Engineer: The target is a glutaredoxin from Cytophagales, possibly a single domain of the protein, and the binder is a 122-residue nanobody.

Target sequence: MRVHPSELYFYHSSAQSNDKQTKAYAKSLTKFVNEIDVINEPITATKWNEILGMLELRPKDLLNRSHPDYQNQIAGKDWDDEGWINILVKFPHLISSPIAIYKNKAVFCKTPTDILKLD

Starting nanobody: QVQLQESGGGLVQAGGSLRLSCAASGNLDNIIFTGWYRQAPGKERELVAGINRHGNTAYADSVKGRFTISRDNAKNTVYLQMNSLKPEDTAVYYCAVIERSPYNPNGVIEYWGQGTQVTVSS

Structure prediction before any mutation:
Amino acid sequence: MRVHPSELYFYHSSAQSNDKQTKAYAKSLTKFVNEIDVINEPITATKWNEILGMLELRPKDLLNRSHPDYQNQIAGKDWDDEGWINILVKFPHLISSPIAIYKNKAVFCKTPTDILKLD
Amino acid sequence: QVQLQESGGGLVQAGGSLRLSCAASGNLDNIIFTGWYRQAPGKERELVAGINRHGNTAYADSVKGRFTISRDNAKNTVYLQMNSLKPEDTAVYYCAVIERSPYNPNGVIEYWGQGTQVTVSS
């Protein structure tokens, strides 16, 4: 439960080059954009479960599956639910797009304009 | 469908002003955001200013304090007032509207204008 209803939480990977446009759109939603670089501020398994619950997505849906680390270490193996969460914890650089959380809604921003759905 | 008509571009001396207009027509019920974008030669298109359906605005850092976006709901027109223009503002300026997709609740549809040239001479 947030005490700051005007705050947007912007989770992104510093390995991802396209976040600039999405952040620009985020500023049309609120002045208070909290940027969290998932590389520099590791996200716990508990937090990942909360984020995925709000997104209504599977862990696999967040990942750049064409990346060599995915292909070499993740693809083609049977992972249980805990294993998939641990993959998000271990491989934050595979997060393919920003995640925005605002007013108890979350969006996975596959394109920069997707963040506008939080309106 | 949404149709967009841009106007107001041209040649102006550094320090001058221009006002761009973007008139929207068609089915406007699902528009959630209207923005002005620009693309200079050799650069990617970037958001310059935007206004959402609630009237909240956002600006690129390079134009804050110089450009103002506004909307006239009676005319379905969004304006970009560009003051204190610099040669670096030279670009093709595009209006775009973003609507919520009726076919994909996690998607949006983008409609783009044809673009209008803004040239700022030293």
């Amino acid at each position: 439960m947030r005490v700051h209803p005007s705050e947007l939480y912007f989770y992104h990977s510093s390995a991802q080059s396209n976040d600039k446009q999405t952040k620009a759109y985020a500023k049309s939603l609120t002045k208070f954009v909290n940027e969290i670089d998932v590389i520099n501020e590791p996200i716990t398994a508990t937090k990942w479960n909360e984020i995925l619950g709000m997104l209504e997505l599977r862990p696999k849906d967040l990942l750049n599956r064409s990346h060599p680390d995915y292909q070499n270490q993740i693809a083609g193996k049977d992972w249980d639910d805990e294993g998939w969460i641990n993959i998000l914890v271990k491989f934050p650089h595979l997060i393919s797009s920003p995640i925005a959380i605002y007013k108890n809604k979350a969006v996975f921003c596959k394109t920069p304009t997707d963040i506008l759905k939080l309106d | 469908q949404v149709q967009l008509q841009e106007s107001g571009g041209g040649l102006v001396q550094a320090g001058g002003s221009l006002r761009l207009s973007c008139a929207a027509s068609g089915n406007l019920d699902n528009i959630i955001f209207t923005g002005w974008y620009r693309q200079a030669p050799g650069k990617e298109r970037e958001l310059v200013a935007g206004i959402n359906r609630h009237g909240n605005t956002a600006y690129a850092d390079s134009v804050k304090g110089r450009f103002t976006i506004s909307r006239d709901n009676a005319k379905n027109t969004v304006y970009l007032q560009m003051n204190s223009l610099k040669p670096e503002d030279t670009a093709v300026y595009y209006c775009a509207v973003i609507e919520r997709s009726p076919y994909n609740p996690n998607g949006v549809i983008e409609y783009w204008g044809q673009g209008t040239q803004v040239t700022v001479s030293s």

Where is the binding site?

Analyst: It is mostly helical, running across the target's Gln21 to Leu29 and Thr113 to Lys117, with Lys31 and Asp119 in adjoining loops. Numbering is sequential along each chain and follows no antibody scheme. All the structures and binding effects here come from computation, with none measured.

Engineer: Would R53M be worth keeping in the nanobody?

Analyst: No, predicted binding declines. Arg53, in CDR2, rests against the target's Asp119 and forms a salt bridge with it. Methionine is long and flexible but uncharged, which probably explains why the mutant has no reliably modelled pose.

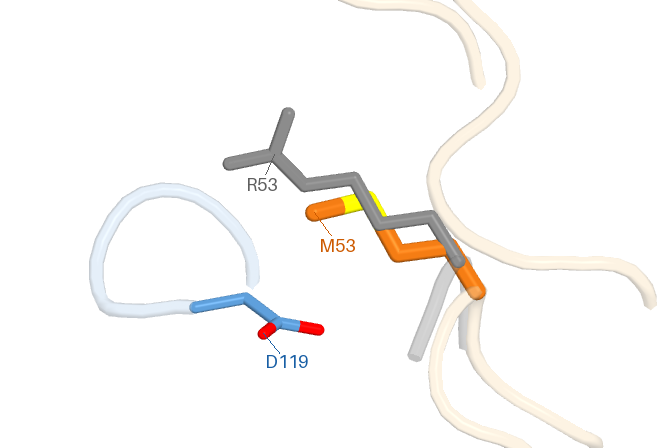
R53M beside the target's Asp119, with the old side chain gray, the new one orange and target residues blue. The close-ups each come from a single predicted structure, whose polar contacts are dashed; the discussion ignores those that don't recur across predictions.

Engineer: Is A58S likely to make the binder stickier?

Analyst: No, it is predicted to be less sticky. Ala58, also in CDR2, lies against the target's Lys27 and Ser28. Serine adds a hydroxyl with no extra carbon for packing, perhaps a poor trade here. The mutant's placement is too uncertain to show what that hydroxyl does.

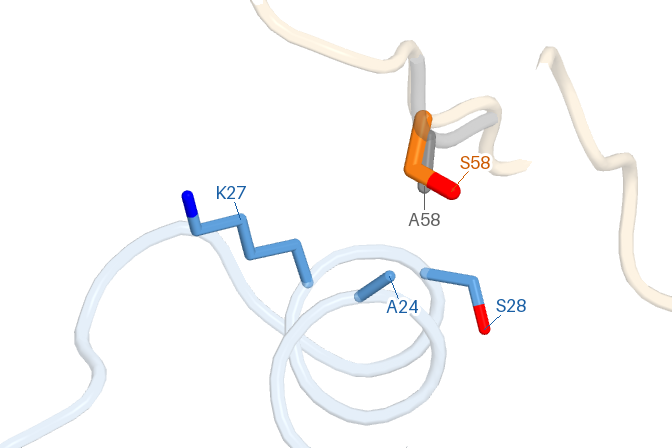
A58S with the target's Ala24, Lys27 and Ser28.

Engineer: Is I98K bad news for binding?

Analyst: Yes, predicted binding suffers. Ile98, in CDR3, makes nonpolar contact with the target's Thr113 and Leu116, whereas the lysine mutant finds no convincing fit. Taking a charge out of water to cover such a patch is usually costly, and that may be the trouble.

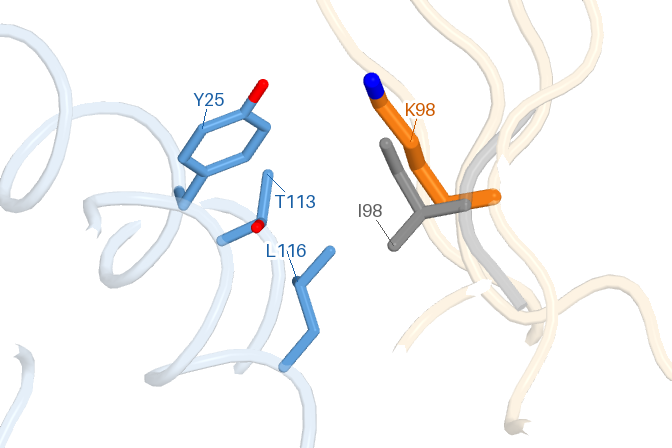
I98K near the target's Tyr25, Thr113 and Leu116.

Engineer: Does I32K make it bind the target better?

Analyst: No, it is expected to bind worse. Ile32 reaches the target's Leu116 from CDR1, and with lysine there the complex cannot be modelled with confidence. I infer that this leucine prefers a hydrophobic neighbour.

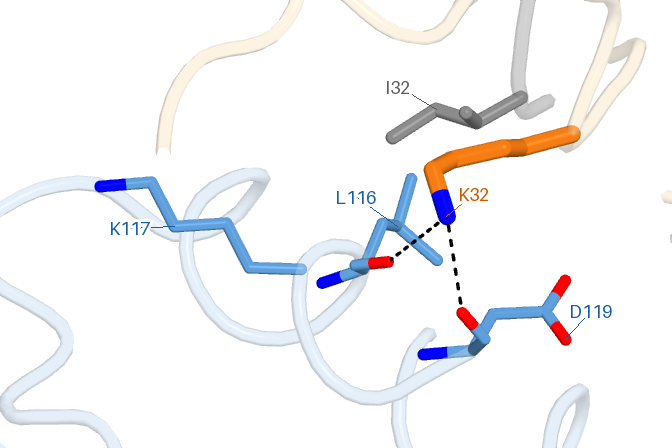
I32K alongside the target's Leu116, Lys117 and Asp119.

Engineer: Assume F33L is introduced. Is binding predicted to drop?

Analyst: Yes, it is predicted to drop. Phe33, in CDR1, touches the target's Tyr25, Ser28 and Leu116, spanning both helical stretches. Leucine is still hydrophobic, yet gives no dependable pose, suggesting that the ring's breadth and flat shape matter.

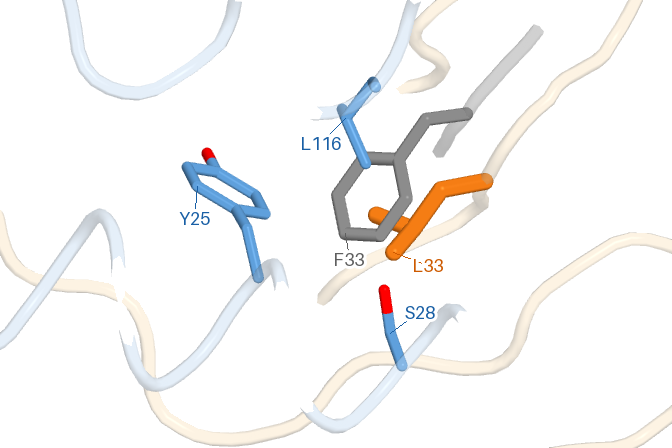
F33L among the target's Tyr25, Ser28 and Leu116.

Engineer: Would R100Q be worth adopting?

Analyst: Not especially, as predicted binding barely changes. Arg100, in CDR3, only grazes the target's Leu116, Lys117 and Asp119, and glutamine just brushes Lys117. The charge seems to contribute little in this design. The parent sequence keeps its arginine.

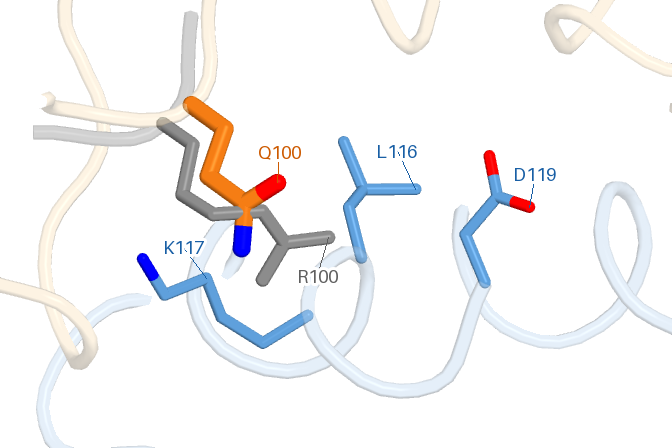
R100Q with the target's Leu116, Lys117 and Asp119.

Engineer: Is E110P likely to make it stickier?

Analyst: No, binding is expected to be about the same. Glu110, in CDR3, hydrogen bonds to the target's Thr113. Proline makes no lasting contact, and the binder's Ile98 also loses its packing against Thr113. The contacts don't explain why these losses cost so little. We stay with the starting sequence.

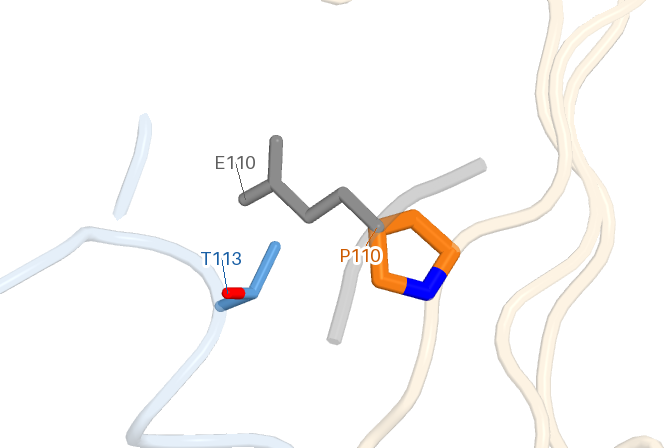
E110P next to the target's Thr113.

Engineer: Does N52Y spell trouble for binding?

Analyst: Yes, binding suffers in the prediction. Asn52, in CDR2, hydrogen bonds to the backbone of the target's Ser28. Tyrosine carries its polar group much farther out, on a bulky ring, and probably cannot reproduce that geometry. No trustworthy pose emerges.

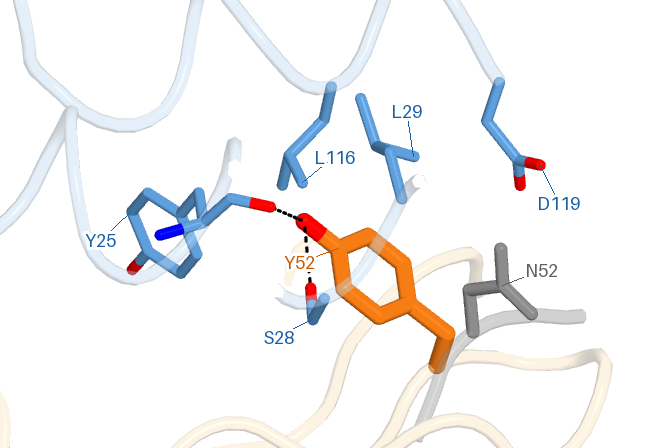
N52Y amid the target's Tyr25, Ser28, Leu29, Leu116 and Asp119.

Engineer: Does V108Y improve binding?

Analyst: No, modelled binding is worse. Val108, in CDR3, makes only glancing contact with the target's Thr113 and Lys117. A rigid aromatic ring may be the wrong shape for that space, though the mutant's position is too uncertain to identify a clash.

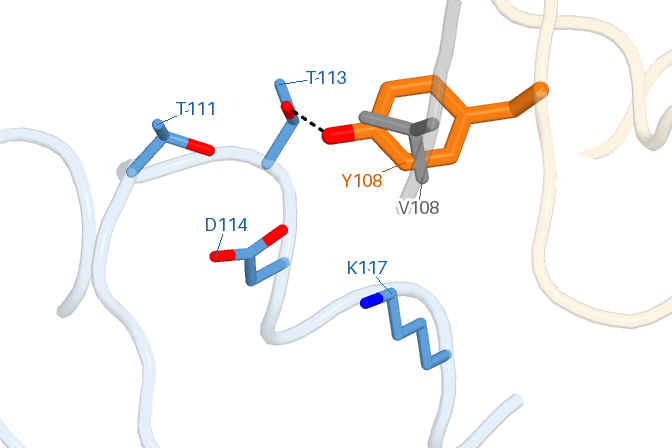
V108Y near the target's Thr111, Thr113, Asp114 and Lys117.

Engineer: Suppose we introduce R53Y. Does predicted binding drop?

Analyst: Yes, it falls. Tyrosine could in principle hydrogen bond to the target's Asp119, but it cannot replace arginine's salt bridge. As with methionine, the model settles on no clear arrangement, which again points to the missing charge.

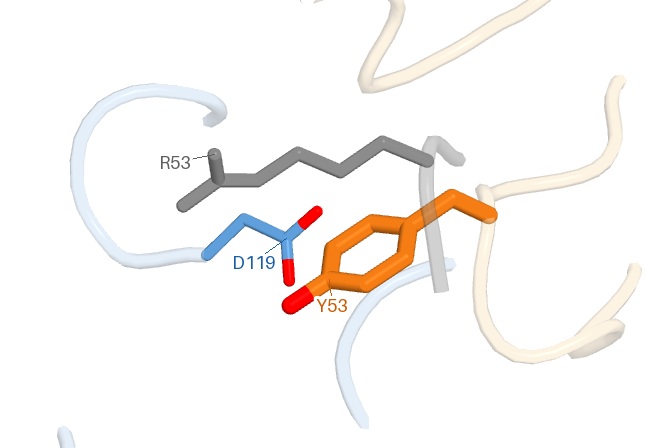
R53Y beside the target's Asp119.

Engineer: Would R53H be worth keeping?

Analyst: No, computed binding declines, and the pose is again uncertain. Histidine is shorter than arginine and mostly uncharged at neutral pH. Together, the substitutions at this position suggest that the target's Asp119 needs a partner with both reach and a positive charge.

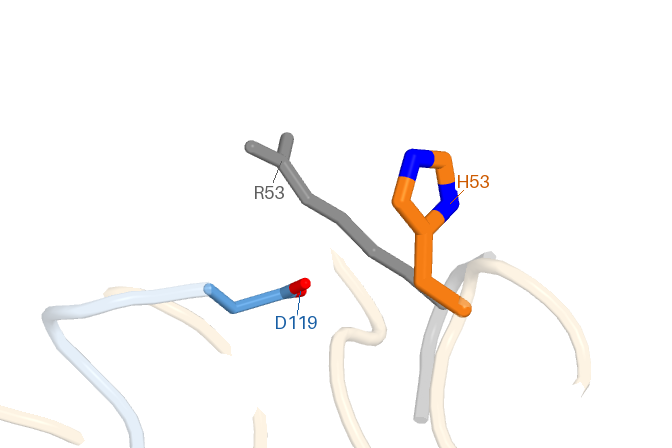
R53H with the target's Asp119.

Engineer: Is A58T likely to make the binder stickier?

Analyst: Yes, it is predicted to be stickier. Thr58 keeps alanine's contacts with the target's Lys27 and Ser28, and now also rests against Ala24 and hydrogen bonds to its backbone. The gain comes despite the loss of a backbone hydrogen bond from the binder's framework Leu47 to the target's Gln21.

Serine also has a hydroxyl but fares worse, so threonine's extra methyl probably matters, adding packing and perhaps orienting the hydroxyl. The A58T mutant becomes the parent sequence.

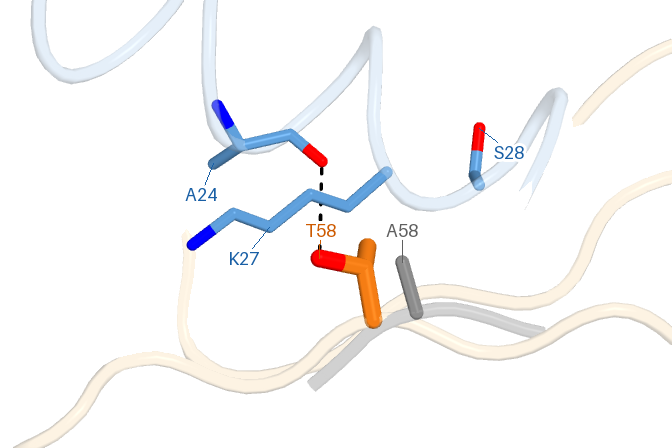
A58T against the target's Ala24, Lys27 and Ser28.

Engineer: On that parent sequence, is I98P bad news?

Analyst: Yes, predicted binding suffers badly, and no credible pose remains. Proline lacks the reach that lets isoleucine cover the target's Thr113 and Leu116, and it may distort the base of CDR3. Taken with the lysine mutant, this suggests a need for a sizeable nonpolar side chain.

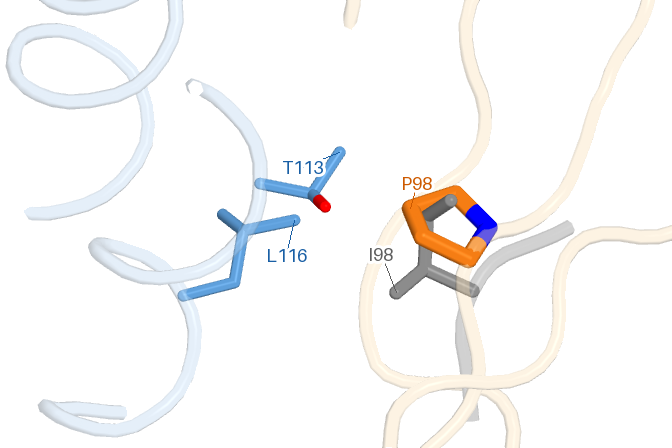
I98P beside the target's Thr113 and Leu116.

Engineer: Does N52T make it bind better?

Analyst: No, it is predicted to bind far worse. Threonine is polar but shorter than asparagine, so it may be unable to reach the backbone of the target's Ser28. That remains an inference, because the mutant cannot be placed reliably.

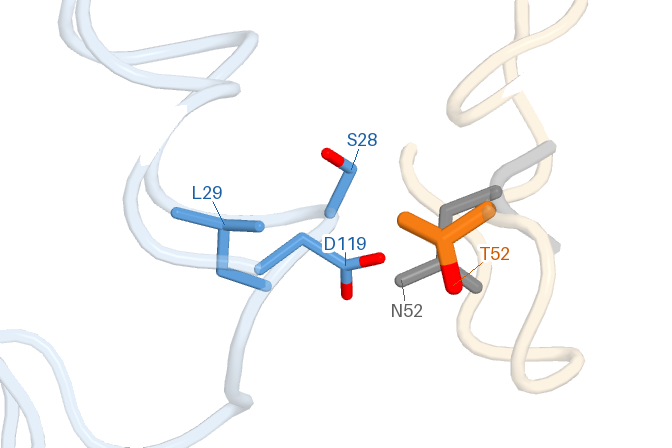
N52T with the target's Ser28, Leu29 and Asp119.

Engineer: Assume N56W is introduced. Is binding expected to drop?

Analyst: Yes, it is expected to drop sharply. Asn56, in CDR2, only skims the target's Ser28 and Leu29, and the tryptophan mutant has no well-defined pose. Such light contacts don't explain so large a loss, but the big ring may crowd the interface or disturb the loop.

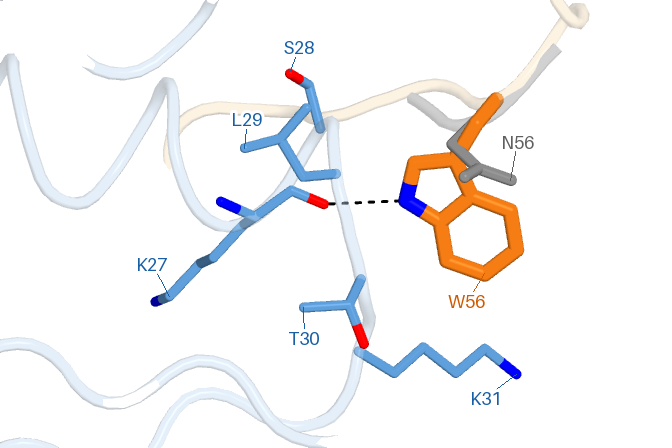
N56W near the target's Lys27, Ser28, Leu29, Thr30 and Lys31.

Engineer: Would V108L be worth adopting?

Analyst: Yes, predicted binding improves greatly. In the current parent sequence, Val108 lies against the target's Lys117, while leucine packs against both Lys117 and Thr113. Elsewhere, the binder's Asn52 gains packing with the target's Ser28.

Leucine reaches one carbon farther than valine and probably fills the space by threonine's methyl and lysine's hydrocarbon stem, adapting in a way that tyrosine's ring may not. The parent sequence now carries A58T and V108L.

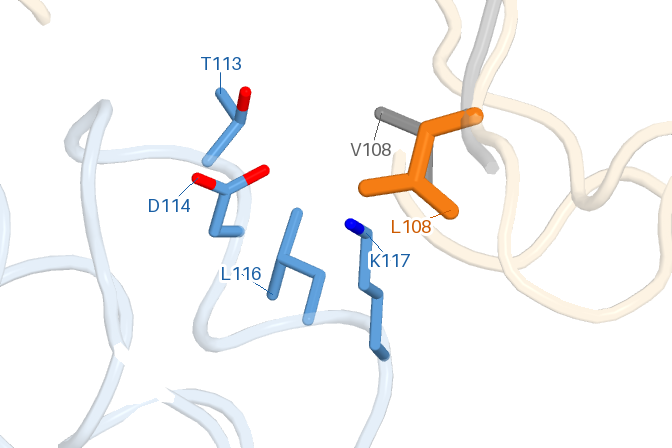
V108L with the target's Thr113, Asp114, Leu116 and Lys117.

Engineer: Is F33R likely to make that parent sequence stickier?

Analyst: No, it is predicted to be much less sticky, with no convincing pose. Arginine puts a flexible, charged chain where phenylalanine's ring meets the target's Tyr25, Ser28 and Leu116. Since leucine also falls short, this spot appears to favor a side chain that is both nonpolar and aromatic.

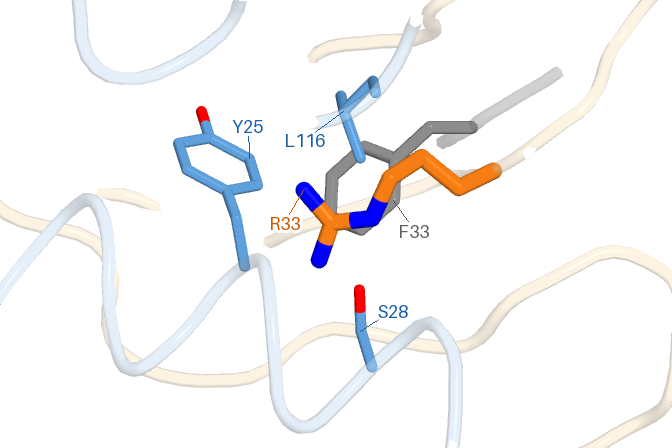
F33R among the target's Tyr25, Ser28 and Leu116.

Engineer: With Leu108 in place, is N52T bad news?

Analyst: Yes, predicted binding suffers, though less steeply than before. This time the contacts can be read: Thr52 still touches the target's Ser28 but lacks asparagine's hydrogen bond to its backbone. The binder's Phe33 and Asn56 also lose their packing against Ser28, and Arg53 loses its packing against Asp119. Asn52 therefore seems to help seat its neighbours, and it stays.

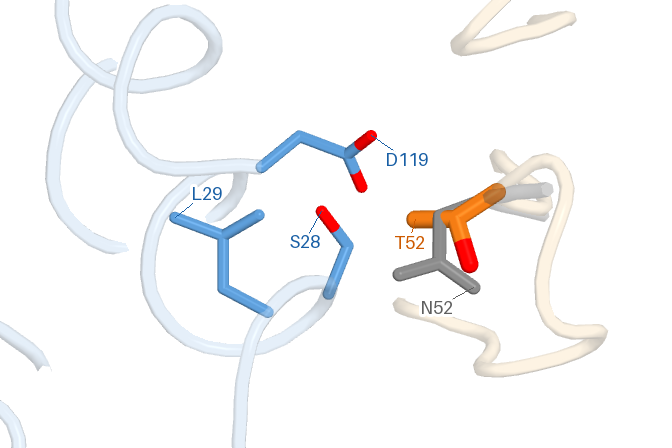
N52T beside the target's Ser28, Leu29 and Asp119.

Engineer: Which design comes out best overall?

Analyst: The one with A58T and V108L. It is predicted to bind far better than the starting nanobody, although its modelled interface is only moderately confident.

Final sequence: QVQLQESGGGLVQAGGSLRLSCAASGNLDNIIFTGWYRQAPGKERELVAGINRHGNTTYADSVKGRFTISRDNAKNTVYLQMNSLKPEDTAVYYCAVIERSPYNPNGLIEYWGQGTQVTVSS

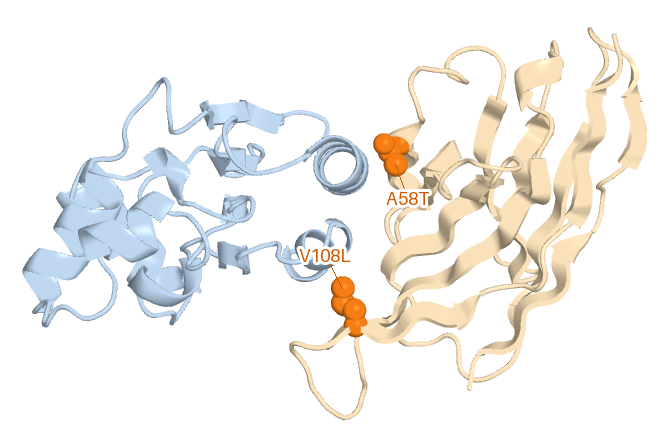
The whole final complex, with the target pale blue, the binder pale orange and the side chains that differ from the start as orange spheres.

Engineer: So what does this target want from a binder?

Analyst: The predictions favor nonpolar cover for the target's Tyr25, Thr113, Leu116 and the stem of Lys117. On the binder, that means the ring of Phe33, the branched chains of Ile32 and Ile98, and the reach of Leu108.

Around that core they favor well-placed polar groups: Arg53 pairing with the target's Asp119, Asn52 bonding to the backbone of Ser28, and Thr58 both packing against Ala24 and bonding to its backbone. Binder positions 100 and 110 look more tolerant, though each has only one substitution behind it, and in the final model Arg100 does hydrogen bond to the backbone of the target's Lys117 and Asp119.

On the binder, the predictions argue against charges at 32, 33 and 98, proline at 98, bulky rings at 52, 56 and 108, and losing the charge at 53. Even similar side chains differ here, with Leu33, Thr52 and Ser58 all predicted to weaken binding.